The binder covers a largely hydrophobic patch on a response regulator receiver domain-containing protein from Bacteroidota. One helix forms most of this surface, with polar residues toward one end, and beside it a loop leads into another helix.

Target sequence: MKKIYVVEDDQGIREVLEVFLGLENFEVQSFASVSEFKKRDTASHPDLYLFDVRLPDGSGTDLCQHVKSIRGSKSIPVIMMSAHASVQDISLRCSPDDIIPKPFDIVVLLERIRAVLKT

Starting minibinder, 92 residues: MKKKFKKIEFFSREEYPDLDDLPPDIRKEVLDTMREIILEGKGEGVEFFRNENFTISVAPLGKEGNRSYYFFVVRYKGEKYVVDAVAEEEEQ

The two are predicted to dock like this:
């Protein structure tokens, strides 16, 4: 069972991601903020990171840079969710494996998740 | 733009408690709210709704012909109710 770490401040999005992806046989752990994510158990690594760009206490692009800099985590794919930032702006700040616009179709997100995990 | 629908059907996911387990007044309110979300064209992205009794999260599952599909997560007193919806649009 593949593990996904989600950082997203919107409770509705977190709930949908946890339930929908859980029904699709992913183990999902979600965090509402940068600080909550940084308190995570770093002895475990997920198979994929899913970050919102805009967070109440920072930017998901900083999280993307952070996890890409960690030994043991740098090869783990990162998908960014973005409401406002262009693909170009995000790519200048970090190197995510995919960027999905908000609002998003959850089935499209699932397809994108499966695609990056197959590479 | 509001769309006219022939019918809207709701199906509880078997992995979660059935909507029929809700108190009757809560179940009616939940069903009415999910229907309203669809009728007002809101479930085209992931959205979150809250009132004094429950919360509802909705996500679109796509379209097939004149049918639109939705995924709802309802939270009531700590329990989750997971519902698929199928809305058939009227053809013009």
């Amino acid at each position: 069972m593949k593990k996904i770490y989600v950082v997203e401040d919107d409770q509705g999005i977190r709930e949908v991601l946890e339930v929908f992806l859980g029904l699709e046989n992913f183990e999902v752990q979600s965090f509402a903020s940068v600080s909550e994510f940084k308190k995570r158990d770093t002895a475990s690594h997920p198979d994929l990171y899913l970050f919102d760009v805009r967070l109440p206490d920072g930017s998901g692009t900083d999280l993307c840079q952070h996890v890409k800099s960690i030994r043991g985590s740098k090869s783990i794919p990162v998908i960014m969710m973005s409401a406002h930032a262009s693909v170009q702006d995000i790519s200048l700040r970090c190197s995510p494996d995919d960027i999905i616009p908000k609002p998003f179709d959850i089935v499209v997100l699932l397809e994108r998740i499966r695609a990056v995990l197959k590479t | 733009m509001k769309k006219k629908f022939k019918k809207i059907e709701f199906f509880s996911r078997e992995e979660y408690p059935d909507l029929d387990d809700l108190p009757p007044d809560i179940r009616k309110e939940v069903l009415d709210t999910m229907r309203e979300i669809i009728l007002e064209g809101k479930g085209e992205g992931v959205e979150f709704f809250r009132n004094e009794n429950f919360t509802i999260s909705v996500a679109p599952l796509g379209k097939e012909g004149n049918r639109s599909y939705y995924f709802f997560v309802v939270r009531y007193k700590g329990e989750k109710y997971v519902v698929d919806a199928v809305a058939e649009e009227e053809e013009q």

All structures and binding effects here are computed, not measured, and may be mistaken. Each variant edits the working design, the best binder so far.

We begin with arginine 27 to lysine, in the binder's first helix, where the arginine has no stable contact with the target. Predicted affinity is essentially unchanged. Lysine makes none either, and the starting sequence remains the working design.

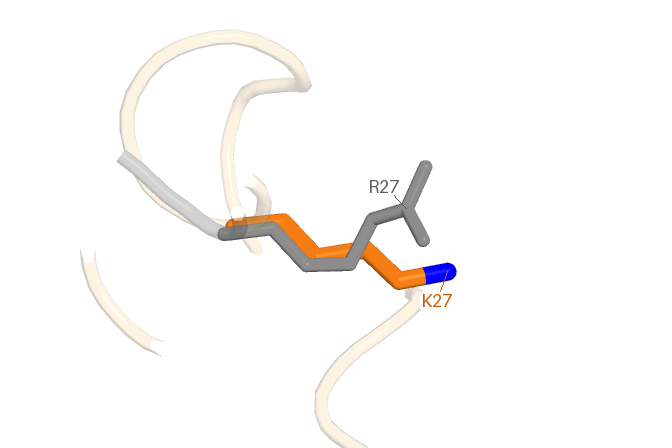
Arginine 27 to lysine, with the old side chain gray and the new orange; target residues, blue in close-ups, are too distant to appear. Here and below, any dashes link polar atoms that lie close in one sampled model; some don't hold up in repeat predictions, and the text doesn't count them.

Asparagine 51 to arginine alters a loop residue that also lacks a lasting target contact. The variant ranks about level and is not kept. Even the longer arginine finds no partner.

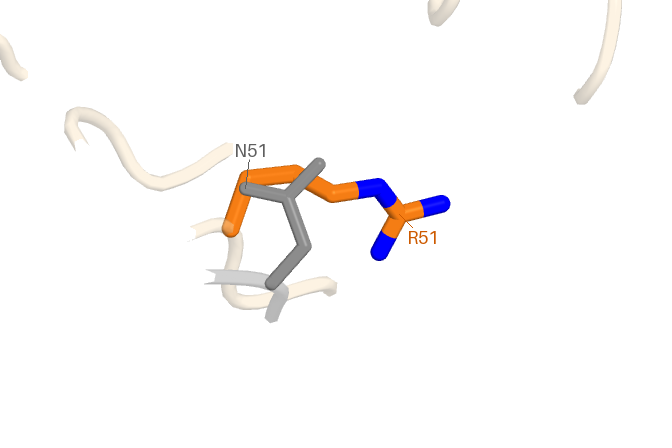
Asparagine 51 to arginine, with no target residue nearby.

In strand 2, phenylalanine 48 to asparagine replaces a ring lying against target Gln11 and Gly12. The result is a predicted loss. Asparagine still touches Gly12 and hydrogen bonds to target Asp10, but this apparently cannot replace broader nonpolar cover over the helix.

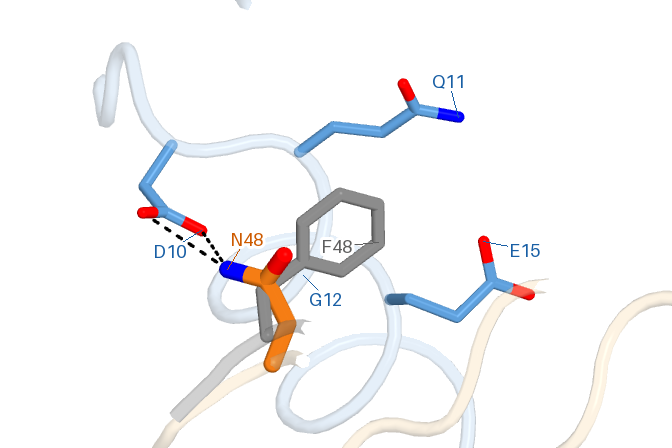
Phenylalanine 48 to asparagine, with target Asp10, Gln11, Gly12 and Glu15.

On the same strand, arginine 50 to isoleucine changes a residue hydrogen bonded to target Gln11. The ranking hardly moves, and the working design stays. Isoleucine loses the contact, which suggests the bond contributes little, as is common where water competes.

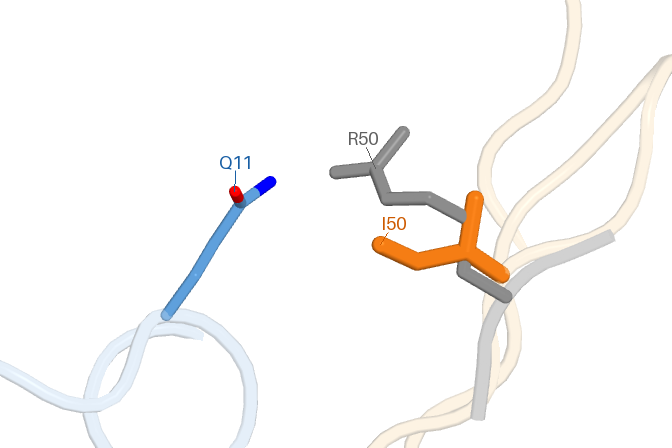
Arginine 50 to isoleucine, with target Gln11.

Phenylalanine 71 to leucine, in strand 4, replaces a ring resting on target Val19, Phe20 and Leu23. Predicted affinity is about the same, so phenylalanine stays. Leucine reaches only Phe20, and binder Tyr16 loses target Leu23. The contacts do not explain why this is tolerated.

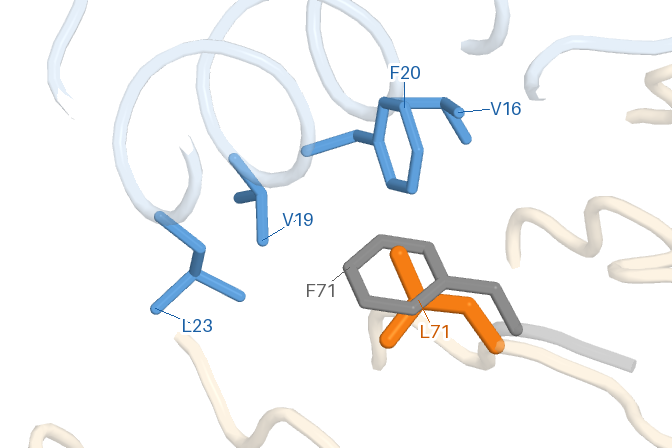
Phenylalanine 71 to leucine, with target Val16, Val19, Phe20 and Leu23.

Next is serine 57 to glutamate in strand 3, where the serine touches target Gly12 and hydrogen bonds to target Glu15. This ranks far worse. Glutamate presses against target Gly12, Glu15 and Val16 without that bond, while binder Phe48 and Arg50 lose target Gln11. Crowding and repulsion between like charges are likely causes.

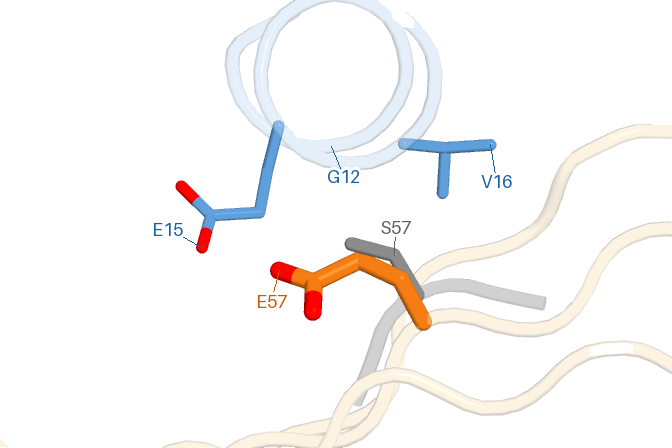
Serine 57 to glutamate, with target Gly12, Glu15 and Val16.

Valine 73 to methionine lengthens a strand 4 side chain seated on target Val19. The predicted loss is large. Methionine meets target Glu15 instead, and binder Phe48 and Arg50 again lose target Gln11. The longer chain probably fits poorly and shifts the sheet.

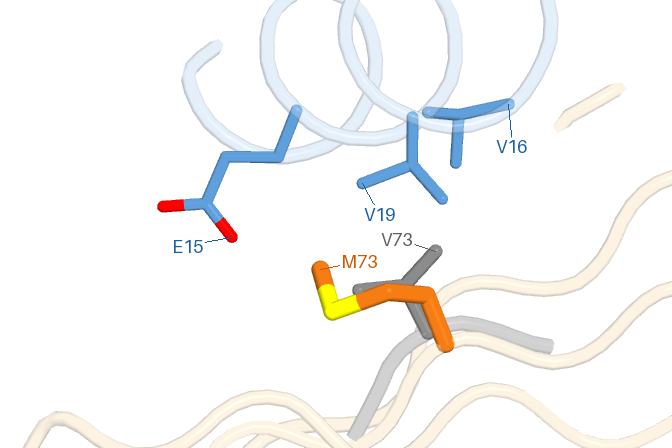
Valine 73 to methionine, with target Glu15, Val16 and Val19.

One variant combines valine 46 to alanine, phenylalanine 71 to glutamine and valine 73 to leucine. Binder Val46, in a loop, touches target Ile13, Val16 and Phe104; the other two together cover target Val19, Phe20 and Leu23. The variant is far inferior by the score. No reliable bound arrangement emerges, plausibly because hydrophobic surface is removed, though no single edit can be blamed.

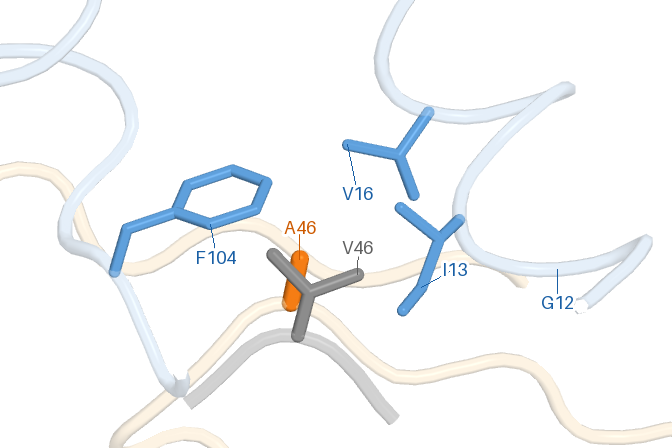
Valine 46 to alanine, with target Gly12, Ile13, Val16 and Phe104.

Another joins phenylalanine 71 to tyrosine, valine 73 to leucine and lysine 80 to arginine. The first two share target Val19, while binder Lys80, in strand 5, only grazes target Glu18 and Val19. Predicted affinity is much lower. The binder again cannot be placed with confidence, so contacts offer no explanation for these seemingly conservative edits.

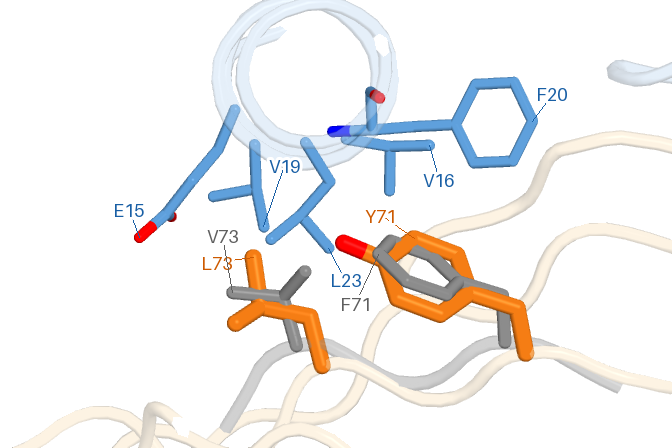
Phenylalanine 71 to tyrosine and valine 73 to leucine, around target Val16, Val19 and Phe20.

Now take aspartate 25 to glutamate, glycine 45 to glutamate and leucine 61 to glycine together. In the binder, helical Asp25 has no stable target contact, loop residue Gly45 brushes target Pro103 and Phe104, and Leu61 in strand 3 leans on target Phe20. The variant ranks better and becomes the working design.

Binder Glu25 stays out of contact, Glu45 rests on target Pro103, and Gly61 skims target Asp105, Ile106 and Val107. Binder Pro60 gains a backbone-to-backbone hydrogen bond with target Ile106, and binder Phe71 adds target Val16 and Ile106. Meanwhile binder Val46 loses target Val16, and binder Arg50 loses its hydrogen bond. Removing the leucine may let the backbones approach, but the three edits are not tested separately.

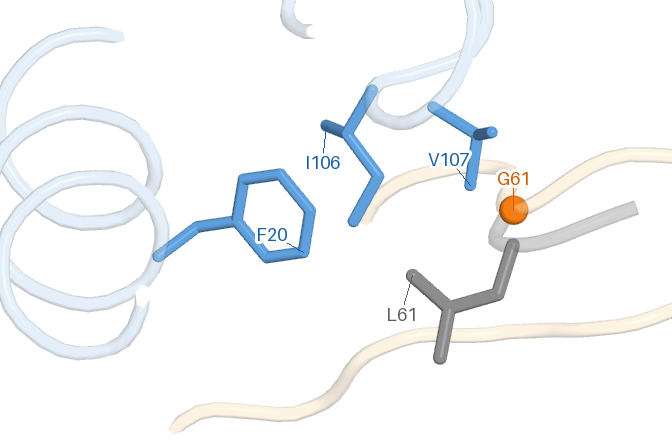
Leucine 61 to glycine, with target Phe20, Ile106 and Val107.

Valine 82 to isoleucine adds one carbon to a strand 5 residue touching target Val19. A large predicted loss follows. Isoleucine keeps Val19, but binder Tyr16 loses it, and binder Arg75 now packs against target Glu15. The extra bulk may displace the tyrosine, although these modest shifts hardly explain the size of the effect.

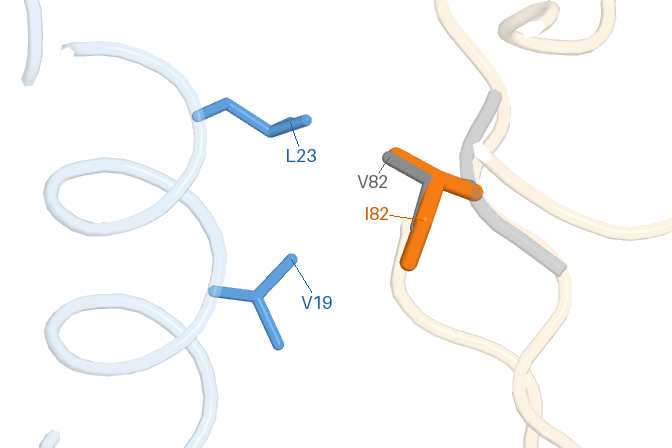
Valine 82 to isoleucine, with target Val19 and Leu23.

Phenylalanine 48 to methionine revisits the ring over target Gln11 and Gly12. Predicted affinity is higher, and the edit is carried forward. Methionine keeps both contacts, and binder Val46 regains target Val16. A flexible nonpolar chain may follow the helix surface more closely than a rigid ring.

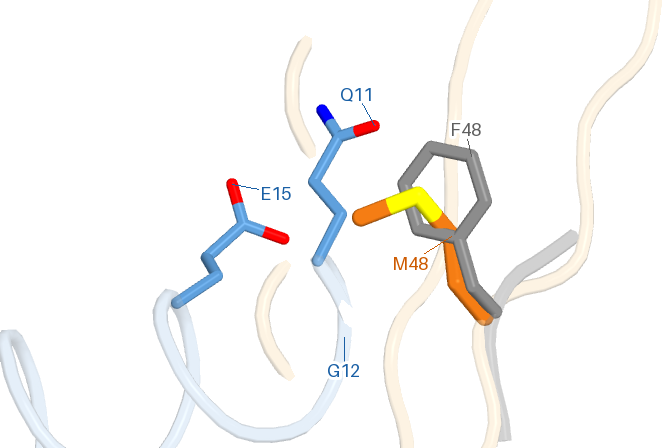
Phenylalanine 48 to methionine, with target Gln11, Gly12 and Glu15.

Methionine 48 to lysine, serine 57 to lysine and phenylalanine 71 to leucine come as a set. The methionine covers target Gln11 and Gly12, the serine bonds to target Glu15, and the ring spans target Val16, Val19, Phe20, Leu23 and Ile106. The set ranks far worse. It yields no trustworthy complex; burying two lysines could be costly, but their share is not isolated.

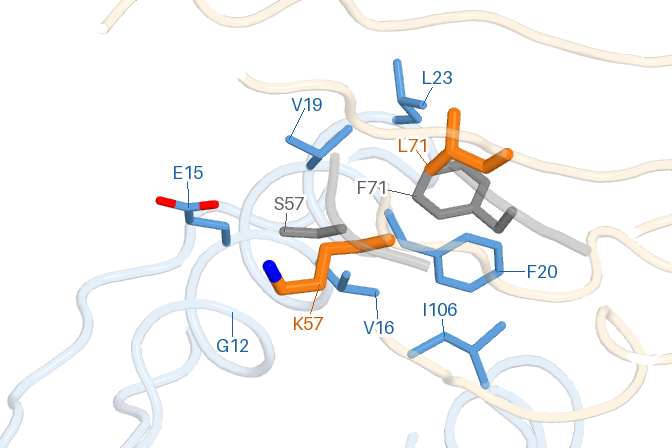
Phenylalanine 71 to leucine and serine 57 to lysine, around target Glu15, Val16, Val19 and Phe20.

Consider binder glutamate 15 to phenylalanine with valine 73 to leucine and arginine 75 to lysine. The binder's own Glu15, in a loop, touches target Leu23. In strand 4, Val73 touches target Glu15 and Val19, and Arg75 forms a salt bridge with target Glu15. The combination is inferior by the score.

The new phenylalanine finds no stable partner, while leucine and lysine preserve their predecessors' contacts. Binder Ser57 loses its hydrogen bond, and binder Ala59 and Val82 lose target Val16 and Val19, respectively. Together the edits seem to loosen the sheet's fit.

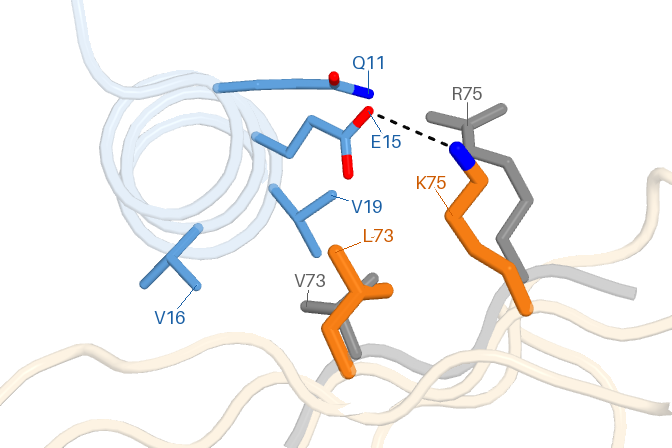
Valine 73 to leucine and arginine 75 to lysine, with target Gln11, Glu15, Val16 and Val19.

Methionine 48 to tyrosine changes the side chain covering target Gln11 and Gly12. Predicted affinity is lower. Tyrosine keeps both contacts and hydrogen bonds to Gln11, but binder Val46 trades target Val16 for Gly12. As with asparagine, a new hydrogen bond appears to matter less than fit.

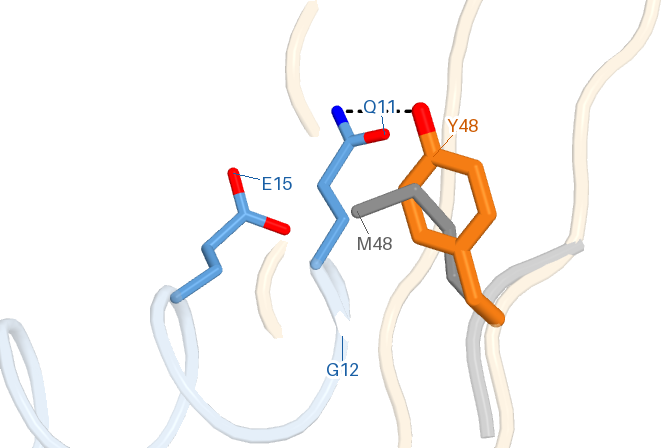
Methionine 48 to tyrosine, with target Gln11, Gly12 and Glu15.

Valine 46 to isoleucine enlarges the loop residue set among target Ile13, Val16 and Phe104. This brings a predicted gain and enters the working design. Isoleucine has the same partners, and binder Pro60 now also touches target Asp105. The added carbon probably fills this hydrophobic hollow more completely.

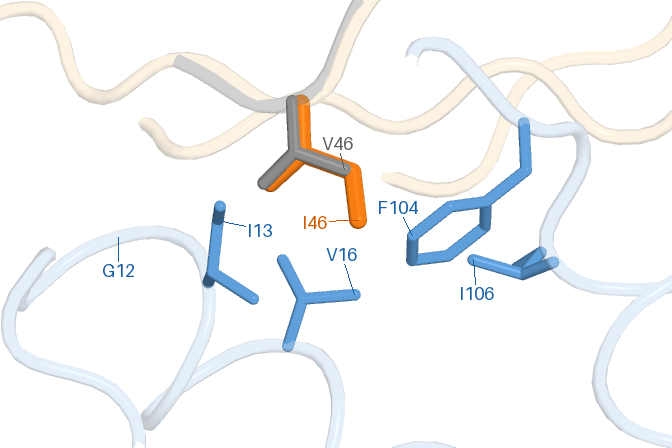
Valine 46 to isoleucine, with target Ile13, Val16, Phe104 and Ile106.

Phenylalanine 71 to isoleucine replaces the ring spanning target Val16, Val19, Phe20, Leu23 and Ile106. The variant ranks far worse. Only the Phe20 contact survives, yet that is also true of the earlier, neutral leucine. Perhaps the ring matters more now that it reaches further partners, or isoleucine's branch near the backbone fits poorly.

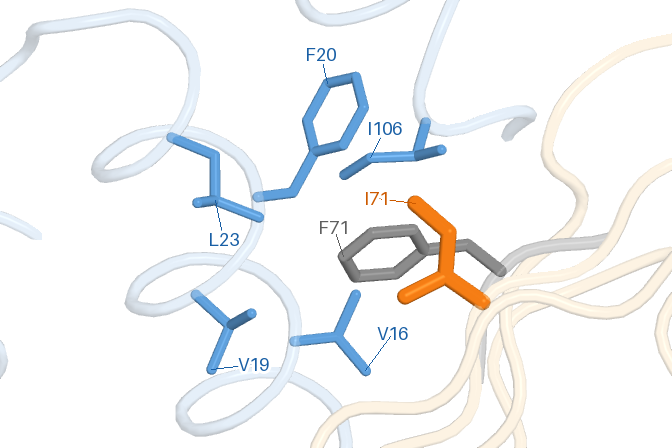
Phenylalanine 71 to isoleucine, with target Val16, Val19, Phe20, Leu23 and Ile106.

Glutamate 44 to aspartate shortens a loop residue in glancing contact with target Pro103. The variant is comparable by the score and is not adopted. Aspartate keeps the charge and the marginal contact, which probably explains the tie.

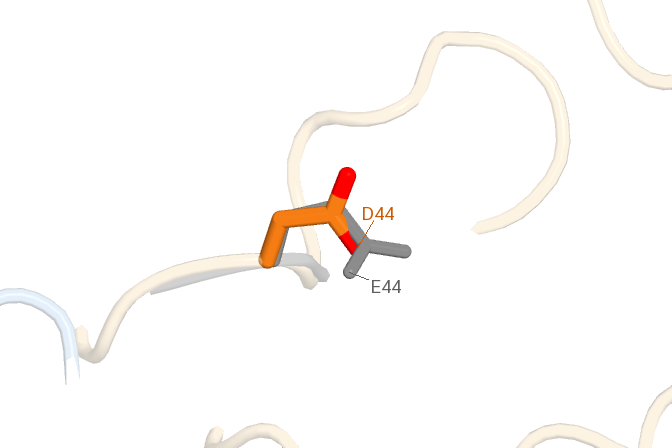
Glutamate 44 to aspartate, with no target residue close enough to show.

The best design overall carries aspartate 25 to glutamate, glycine 45 to glutamate, valine 46 to isoleucine, phenylalanine 48 to methionine and leucine 61 to glycine. It ranks far better than the start, and its interface is confidently predicted.

Final sequence: MKKKFKKIEFFSREEYPDLDDLPPEIRKEVLDTMREIILEGKGEEIEMFRNENFTISVAPGGKEGNRSYYFFVVRYKGEKYVVDAVAEEEEQ

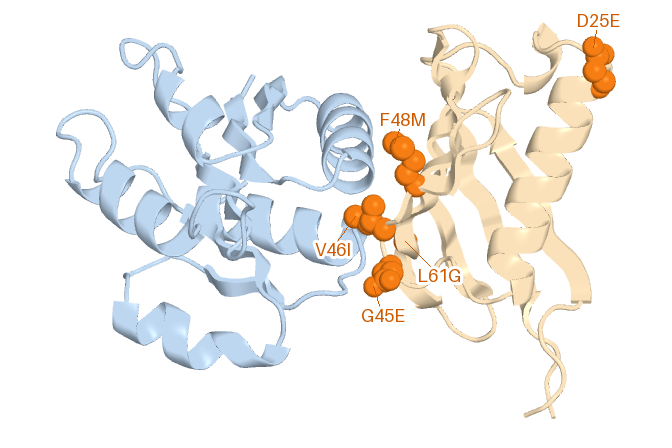
The final complex, with the target pale blue, the binder pale orange and side chains that differ from the start as orange spheres.

The predictions favor closely fitted nonpolar side chains on the binder: isoleucine at 46 against target Ile13, Val16 and Phe104, methionine at 48 over target Gln11 and Gly12, and phenylalanine at 71 across the hydrophobic center. Around target Val19 they favor compact valines at 73 and 82, alongside binder Tyr16. The preferred design meets target Glu15 with a small hydrogen bond donor, Ser57, and a positive charge, Arg75. Its Pro60 backbone bonds to target Ile106, a contact that arrives with the group of edits including glycine at 61.

The predictions argue against long charged residues at binder position 57, extra bulk at 73 or 82, isoleucine at 71, and asparagine or tyrosine at 48. The single edits tried at peripheral positions 27, 44, 50 and 51 make little predicted difference.